The target is a bacterial protein containing an MpsC domain, named for the Na+-translocating membrane potential-generating system. Its binding site is a mostly helical surface where hydrophobic side chains lie among charged ones, with a loop at one edge.

Target sequence: MEKTRGQLEAQISDAVIRFEKEYMGRGPLETKTYILDDLVVVRLKGVLTRAECQLAESTDAYNGRDLIKRMRHALLEKGRPMLDAIIHDILGTRVKSLHTDLSTITGERIIIFSLESRPEALPE

The binder is an antibody Fv with this starting sequence: VH: QVQLQESGPGLVKPSETLSLTCTVSGFSLRDYFLHWVRQAPGKGLEWLGVINPEGFSLYNTPFTSRLTISVDTSKNQFSLKLSSVTAADTAVYYCARGSYLYPDHWGQGTLVTVSS VL: EIVLTQSPDFQSVTPKEKVTITCRASQSVGSLLHWYQQKPDQSPKLLIKHISDLLSGIPSRFSGSGSGTDFTLTINSLEAEDAATYYCQQFNLITSTFGQGTKLEIK

Backbone model:
């Protein structure tokens, strides 16, 4: 049976949750995926640990938030082959590029996958 | 047509290194991952690891200290080296292409016996 | 580590009957569960990916179902050529494991 857009979005969310839990060490509180033609947008809430939240609240102007962002960026870049492969397996389309940022204020991460083409698996 | 062929010595002495090559054809390497899986005689399947053409690899936990998987894209070849072998490493070794998550097209397998 | 336990280990079956094989995971694997058939002296063959997605060329008498930790492979109206060992497989993005296998023989 052919999968709906919502079913594909749910599959991607489930896989990204597992990536966050198994690779990053903490599953998010909320995950939402939007497939927009040749873009996939994944919004994750609650990705910071309690320790990271305390570090982000530090009054030290130089270090806490920037350290969290640099650490999380480095981990995501090392895990990119996993994320790219997940998208390719679910949608049948290769990832062209990945873009991401993390808010140390809200604990929200956004991941955007730019695809080489609109997925054929995607219904109208 | 997709083809995968394992090759290497059929007999390896204990404590030595088992070396295998998987030669592939009929598909674009850049689109697939290659898995190595083994099967001891009369036993089930045991996943060893996976690699892509850029060299990103993962190994099954018990093998991380002994196993190396590599790729030479200019020769359409993938390699497996398993060091310090024992009789427990006697198995049919398969290479298989597929997605990152599962192998889908398997080679014929090659039996490697570890014996003095 | 995720352990996959199949049931039964062995089953002697009559052609035309419905056969059900189960695979139980020690923790949730989501939709990352796949099924293989291995005939004697042959390489494994992928039958079903992602719980229920039947591969091209696989007879429609094969189907898969389940979720979370409990999964089922069903053969509706067994054929003689279906005598084989069947394995489930999962991948948790770091390592993959197979079930211990279920051997089907024809009576």
């Amino acid at each position: 049976m052919e999968k709906t857009r919502g079913q594909l979005e749910a599959q991607i969310s489930d896989a990204v949750i597992r990536f966050e839990k198994e690779y990053m060490g903490r599953g998010p509180l909320e995950t939402k995926t939007y497939i927009l033609d040749d873009l996939v947008v994944v919004r994750l809430k609650g990705v910071l640990t309690r320790a990271e939240c305390q570090l982000a609240e530090s009054t030290d102007a130089y270090n806490g938030r920037d350290l969290i962002k640099r650490m999380r960026h480095a981990l995501l870049e090392k895990g990119r082959p996993m994320l790219d492969a997940i998208i390719h397996d679910i949608l049948g389309t290769r990832v062209k590029s990945l873009h991401t940022d993390l808010s140390t204020i809200t604990g929200e991460r956004i991941i955007i996958f730019s695809l080489e083409s609109r997925p054929e698996a995607l219904p109208e | 047509q997709v083809q995968l062929q394992e090759s290497g010595p059929g007999l390896v002495k204990p404590s030595e290194t088992l070396s295998l090559t998987c030669t592939v054809s009929g598909f674009s390497l850049r689109d697939y991952f290659l898995h190595w899986v083994r099967q001891a005689p009369g036993k089930g399947l045991e996943w060893l690891g996976v690699i892509n053409p850029e060299g990103f690899s993962l190994y099954n936990t018990p093998f991380t200290s002994r196993l190396t998987i590599s790729v030479d894209t200019s020769k359409n070849q993938f390699s497996l080296k398993l060091s310090s072998v024992t009789a427990a490493d006697t198995a049919v070794y398969y290479c298989a292409r597929g997605s990152y998550l599962y192998p889908d097209h398997w080679g014929q397998g090659t039996l490697v016996t570890v014996s003095s | 580590e995720i352990v996959l336990t199949q049931s039964p280990d062995f089953q002697s079956v009559t052609p035309k009957e419905k056969v059900t094989i189960t695979c139980r995971a020690s923790q949730s694997v989501g939709s990352l569960l796949h099924w293989y058939q291995q005939k004697p002296d042959q390489s494994p063959k992928l039958l079903i990916k992602h719980i229920s997605d039947l591969l091209s060329g696989i007879p429609s008498r094969f189907s898969g179902s389940g979720s979370g930790t409990d999964f089922t492979l069903t053969i509706n109206s067994l054929e003689a050529e279906d005598a084989a060992t069947y394995y489930c497989q999962q991948f948790n993005l770091i390592t993959s494991t197979f079930g211990q296998g279920t051997k089907l023989e024809i009576k």

Binder residues are marked HC (heavy chain) or LC (light chain) and numbered sequentially along each chain; unmarked residues belong to the target. At the start, the heavy chain covers Pro81, Met82 and Ala85 and reaches the loop at Arg94. The light chain meets Arg18, Phe19, Glu22 and Ile86, and both chains hydrogen-bond to Asp89.

Each variant is built on, and compared with, the best so far, called the working design. All structures and binding effects are computed rather than measured, so they may be mistaken.

## Design 1: LC Leu32Trp

For LC Leu32Trp, the predicted change in binding is an increase. Leucine at this CDR-L1 position has no steady contact, whereas tryptophan rests against Ala15 and Arg18, suggesting that its broad ring spans a gap. The backbone of LC Val29 also gains a hydrogen bond to Arg18. The substitution joins the working design.

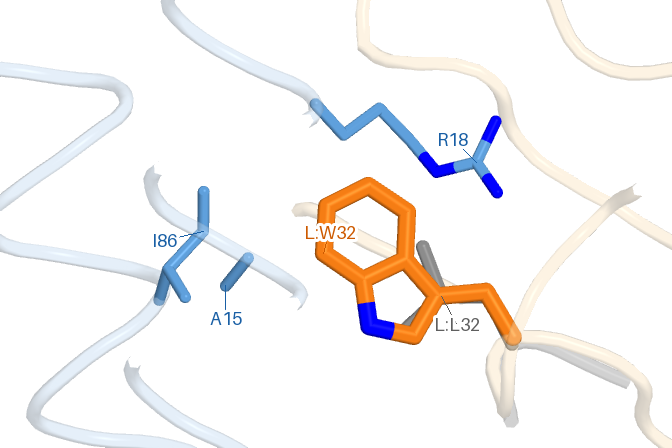
LC Leu32Trp beside Ala15, Arg18 and Ile86, with the old side chain gray, the new one orange and target residues blue. Each close-up shows one of several predicted models, with close polar atoms joined by dashes; the description keeps to bonds found in a majority of the models.

## Design 2: HC Phe56Met

In the HC Phe56Met variant, predicted recognition of the target is far poorer. The CDR-H2 phenylalanine lies against Pro81 and Met82, and a flexible methionine may be a poor substitute for that flat ring. The variant cannot be placed reliably on the target, so its contacts are unknown.

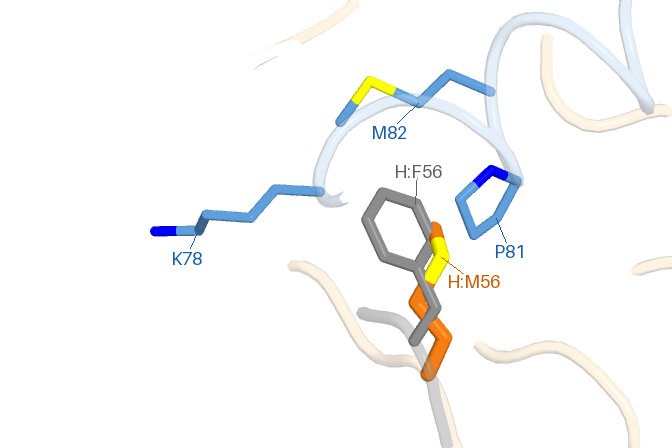
HC Phe56Met with target Lys78, Pro81 and Met82.

## Design 3: HC Arg30Trp

Relative to the working design, HC Arg30Trp is expected to bind far worse. This CDR-H1 arginine leans on Arg94 despite their like charges, makes a backbone hydrogen bond to it, and forms a salt bridge with Glu116. Tryptophan cannot supply that bridge, though there is no dependable model of what it does instead.

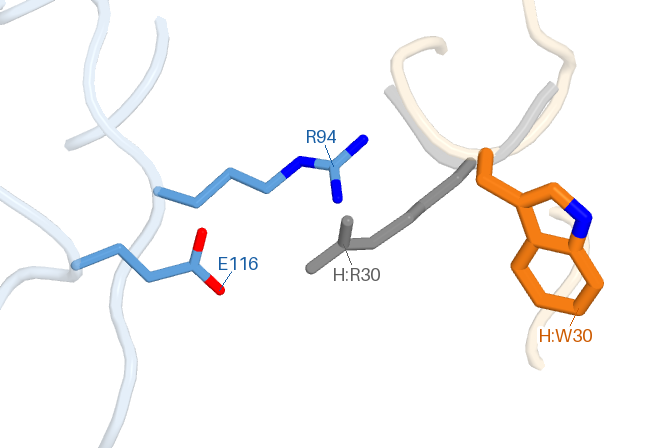
HC Arg30Trp with target Arg94 and Glu116.

## Design 4: HC Tyr100Leu/LC Trp32His

Built into the working design, HC Tyr100Leu/LC Trp32His greatly loosens predicted binding. HC Tyr100 in CDR-H3 covers Met82 and Ala85, while LC Trp32 covers Ala15 and Arg18. Smaller side chains could leave both patches exposed, but the modelled complex is uncertain and neither substitution can be singled out.

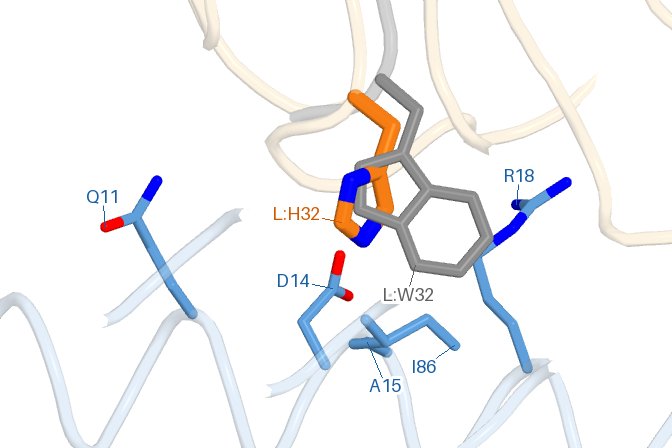
LC Trp32His with target Gln11, Asp14, Ala15, Arg18 and Ile86.

## Design 5: HC Ser99Thr/LC Ser31Thr

The computed effect of HC Ser99Thr/LC Ser31Thr is a decrease in binding. Each threonine adds a methyl group without finding a new partner: HC 99 still sits against Asp89, and LC 31 still grazes Gln11. Elsewhere, HC Arg30 loses its packing against Arg94, but the contacts offer no clear explanation.

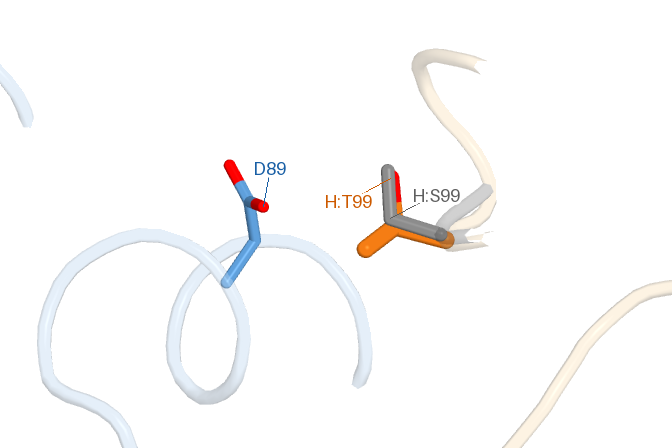
HC Ser99Thr with target Asp89.

## Design 6: HC Arg30Gly/LC His50Ala

With HC Arg30Gly/LC His50Ala, recognition is predicted to be much poorer. Glycine removes the side chain that meets Arg94 and Glu116, and alanine removes the CDR-L2 ring that hydrogen-bonds to Asp89. Either loss could matter, and no trustworthy binding arrangement emerges.

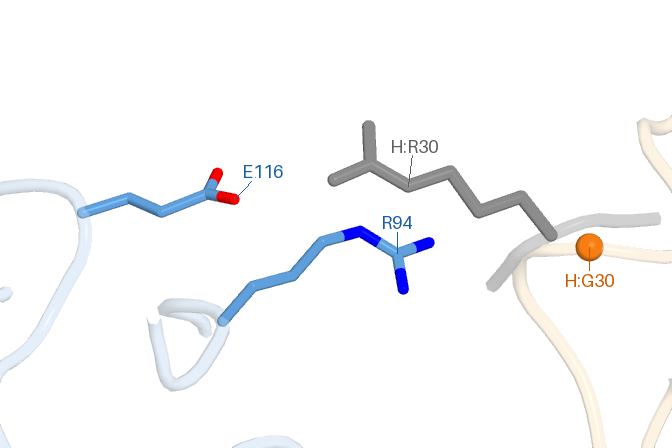
HC Arg30Gly with target Arg94 and Glu116.

## Design 7: HC Arg30Ser/LC Asn92Met

Compared with the working design, HC Arg30Ser/LC Asn92Met is predicted to bind far worse. Serine cannot keep the Glu116 salt bridge, and methionine replaces a CDR-L3 asparagine that brushes Arg18 and Glu22. The new contacts are unresolved, as is each substitution's share of the loss.

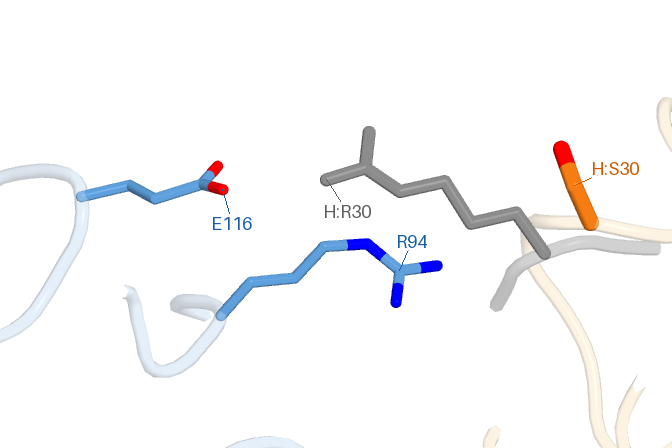
HC Arg30Ser with target Arg94 and Glu116.

## Design 8: LC Leu93Ile

Introducing LC Leu93Ile tightens predicted binding. The CDR-L3 leucine touches Arg18, Phe19 and Ile86, while isoleucine keeps only the first two. LC Ser28 gains a hydrogen bond to Arg18 as LC Val29 loses one, and HC Leu101 settles against Asp89 as HC Leu58 leaves Met82. Branching nearer the backbone may seat the loop better, though these trades do not establish why. The substitution is carried forward.

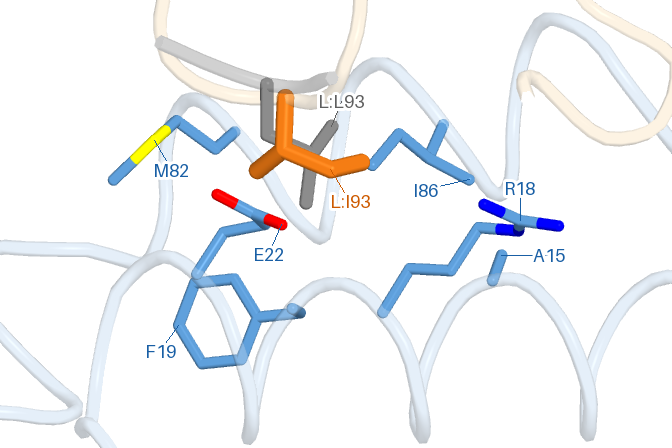
LC Leu93Ile among target residues including Arg18, Phe19 and Ile86.

## Design 9: LC Asn92Phe

For LC Asn92Phe, the prediction is a large decrease in binding. Asparagine only skims Glu22, while phenylalanine presses against both Arg18 and Glu22. More contact need not help: a nonpolar ring may shield these charges from water without offering hydrogen bonds in return.

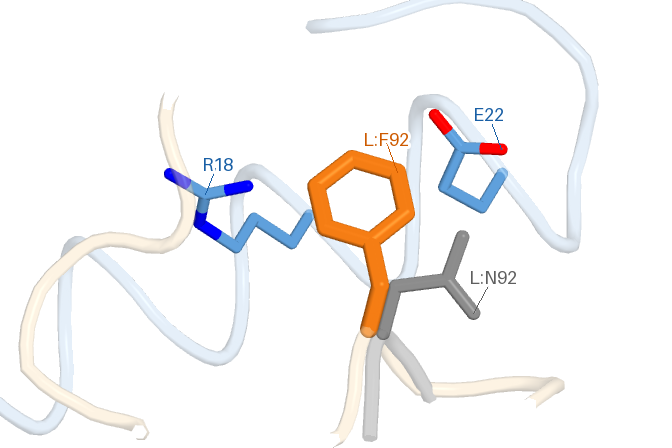
LC Asn92Phe with target Arg18 and Glu22.

## Design 10: HC Tyr102Asn/LC Trp32Glu

In the HC Tyr102Asn/LC Trp32Glu variant, modelled recognition is poorer. Asparagine keeps the CDR-H3 tyrosine's hydrogen bond to Asp89, but glutamate gives up the packing against Ala15 and Arg18 and brings a negative charge near Asp89. Added contacts from HC Ser99, LC Val29 and LC Ile93 apparently do not compensate.

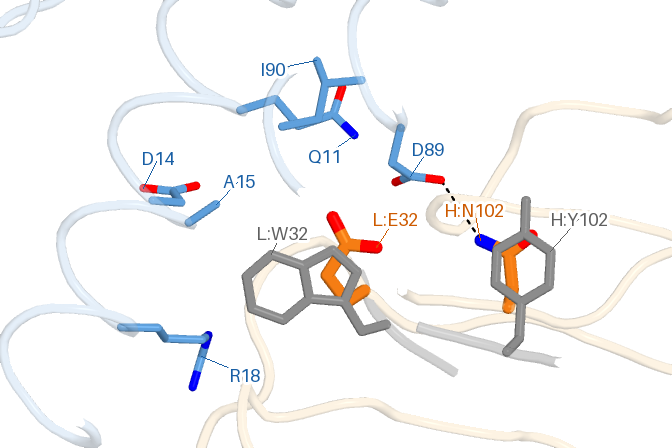
HC Tyr102Asn/LC Trp32Glu among target residues including Ala15, Arg18 and Asp89.

## Design 11: HC Arg30Glu

Against the working design, HC Arg30Glu is expected to bind worse. The arginine now simply sits near the like-charged Arg94, so reversing its charge might seem helpful. Yet glutamate hardly reaches Arg94 and forms no salt bridge. These contacts leave the loss unexplained.

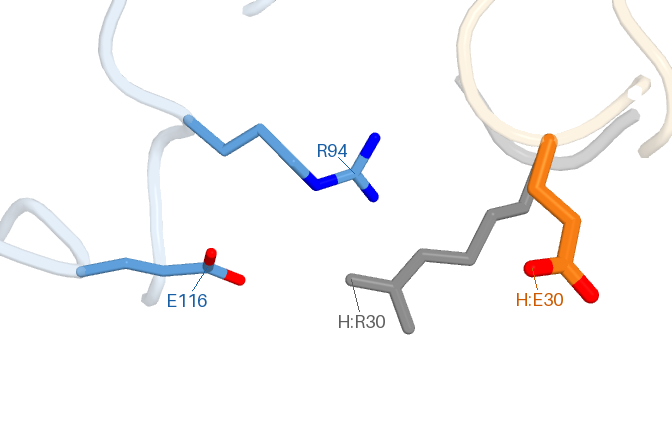
HC Arg30Glu with target Arg94 and Glu116.

## Design 12: HC Tyr102Arg

Placed in the working design, HC Tyr102Arg roughly preserves predicted binding. The hydrogen bond to Asp89 becomes a salt bridge, and HC Ser99 gains a hydrogen bond to the same residue. The cost of stripping water from the charges may cancel the benefit. The working design keeps tyrosine.

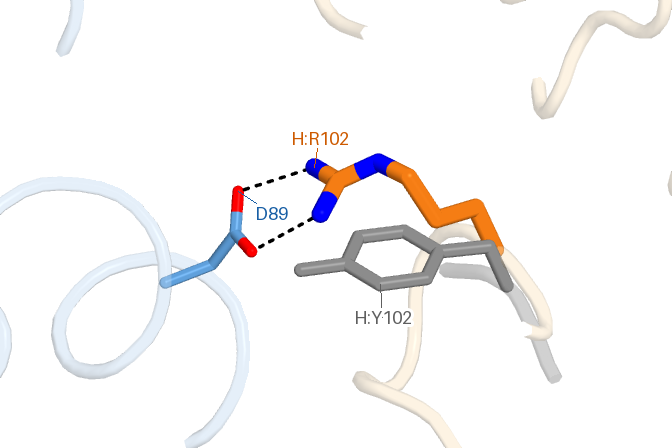
HC Tyr102Arg with target Asp89.

## Design 13: LC Trp32Glu

The predicted result of LC Trp32Glu alone is a decrease in binding. Again, contact with Ala15 and Arg18 gives way to a likely repulsion from Asp89, although HC Leu58 regains Met82. This substitution could therefore account for the loss in design 10.

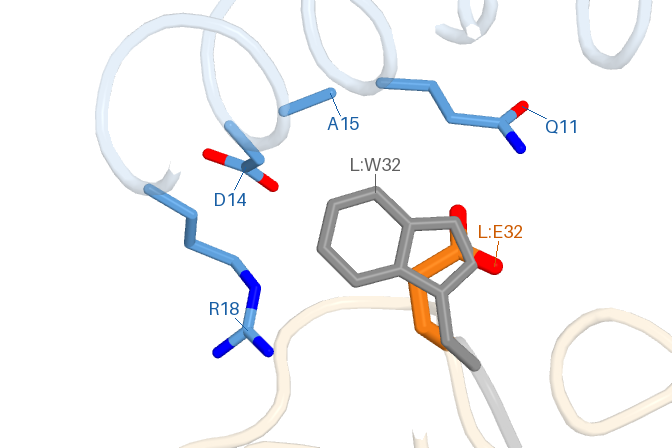
LC Trp32Glu with target Gln11, Asp14, Ala15 and Arg18.

## Design 14: LC Trp32Met

With LC Trp32Met, predicted recognition is essentially intact. Methionine reaches Ala15 and Arg18 as tryptophan does, while HC Leu101 shifts from Asp89 to Ile86. The position seems to need nonpolar reach more than an aromatic ring. Tryptophan stays in the working design.

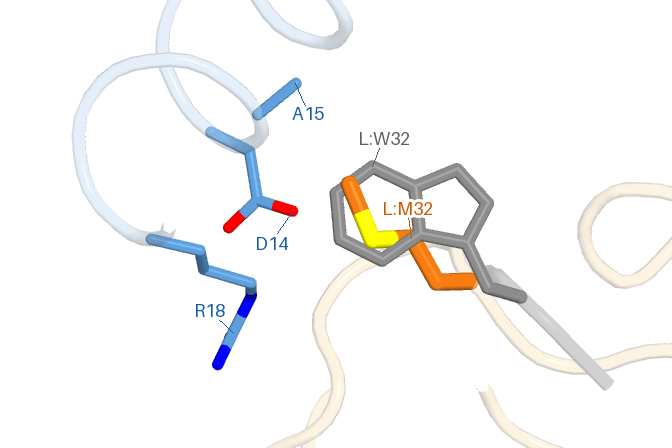
LC Trp32Met with target Asp14, Ala15 and Arg18.

## Design 15: HC Phe56Tyr

Relative to the working design, HC Phe56Tyr is predicted to bind worse. Both rings lie against Pro81 and Met82, so the contacts do not explain the difference. The added hydroxyl may be poorly accommodated beside this nonpolar patch.

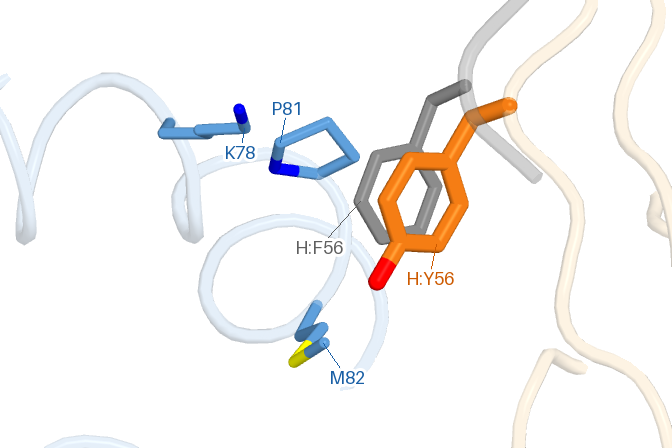
HC Phe56Tyr with target Lys78, Pro81 and Met82.

## Design 16: HC Leu101Phe/LC Ser31Ile

Engineered into the working design, HC Leu101Phe/LC Ser31Ile greatly tightens predicted binding. In CDR-H3, leucine meets only Asp89, whereas phenylalanine spreads across Ala85, Ile86 and Asp89. LC Ile31 keeps serine's faint touch on Gln11 and also grazes Asp89 and Ile90.

Around them, LC Trp32 gains a hydrogen bond to Asp89 as HC Tyr102 loses its own, LC Ile93 reaches Ile86, and LC Ile94 meets Tyr23. Fuller hydrophobic packing is a plausible cause, but neither substitution is tested alone. Both are carried forward.

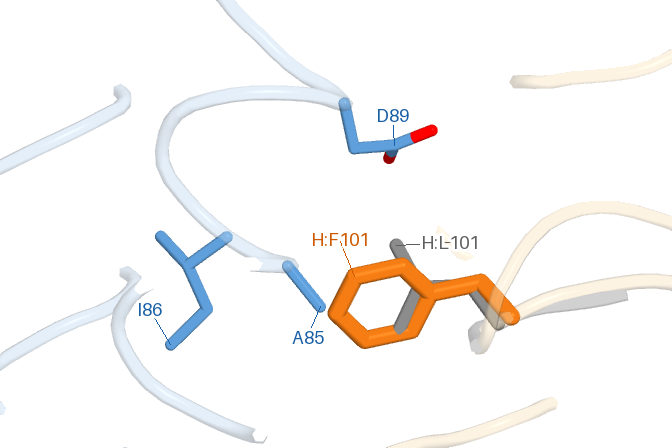
HC Leu101Phe with target Ala85, Ile86 and Asp89.

## Design 17: LC Gly30Asp

For LC Gly30Asp, computed binding decreases. The CDR-L1 glycine lies at the fringe of Asp14 and Arg18. Aspartate forms a salt bridge with Arg18, and LC Trp32 picks up Ile90, but LC Ser28 loses both its hydrogen bonds to Arg18. The bridge may displace more than it contributes.

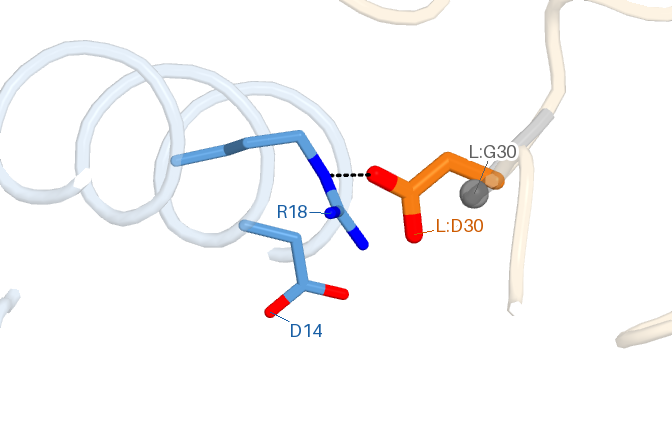
LC Gly30Asp with target Asp14 and Arg18.

## What the predictions favor

Design 16 is the best overall and is predicted to bind far better than the start. It carries HC Leu101Phe/LC Ser31Ile/LC Leu32Trp/LC Leu93Ile.

Final sequence: VH: QVQLQESGPGLVKPSETLSLTCTVSGFSLRDYFLHWVRQAPGKGLEWLGVINPEGFSLYNTPFTSRLTISVDTSKNQFSLKLSSVTAADTAVYYCARGSYFYPDHWGQGTLVTVSS VL: EIVLTQSPDFQSVTPKEKVTITCRASQSVGIWLHWYQQKPDQSPKLLIKHISDLLSGIPSRFSGSGSGTDFTLTINSLEAEDAATYYCQQFNIITSTFGQGTKLEIK

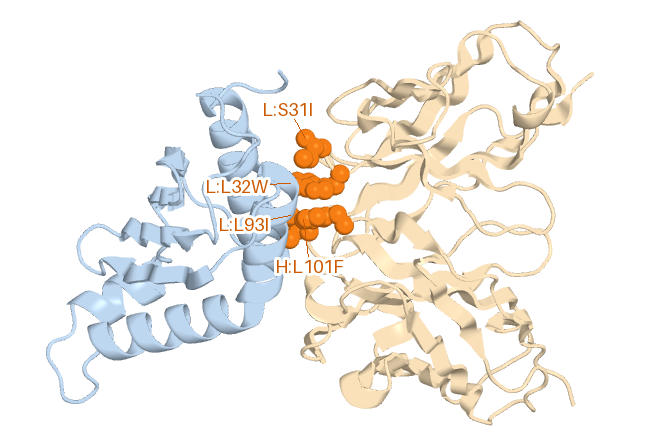
The whole final complex, with the target pale blue, the binder pale orange and side chains that differ from the start as orange spheres.

The predictions favor broad hydrophobic cover of the target's helices. HC Phe56, HC Tyr100 and HC Phe101 lay rings along the surface from Pro81 to Asp89, with HC Phe101 supported only in company with LC Ile31. LC 32 suits a long, largely nonpolar side chain that reaches Ala15, either tryptophan or methionine. Isoleucine is preferred to leucine at LC 93, over Phe19, while LC Ile94 covers Glu22 and Tyr23.

Polar contacts frame this packing. LC Ser28 and LC Asn92 hydrogen-bond to Arg18, LC Trp32 and LC His50 do so to Asp89, and HC Asp31 pairs with Arg94. Arginine remains the preferred residue at HC 30, where every variant that replaces it fares worse.

The predictions argue against methionine or tyrosine at HC 56, a bulky nonpolar group at LC 92, and acidic residues at LC 30 or LC 32. Neither new salt bridge, to Arg18 or to Asp89, improves modelled binding, so this site appears to reward close fit more than added charge pairs.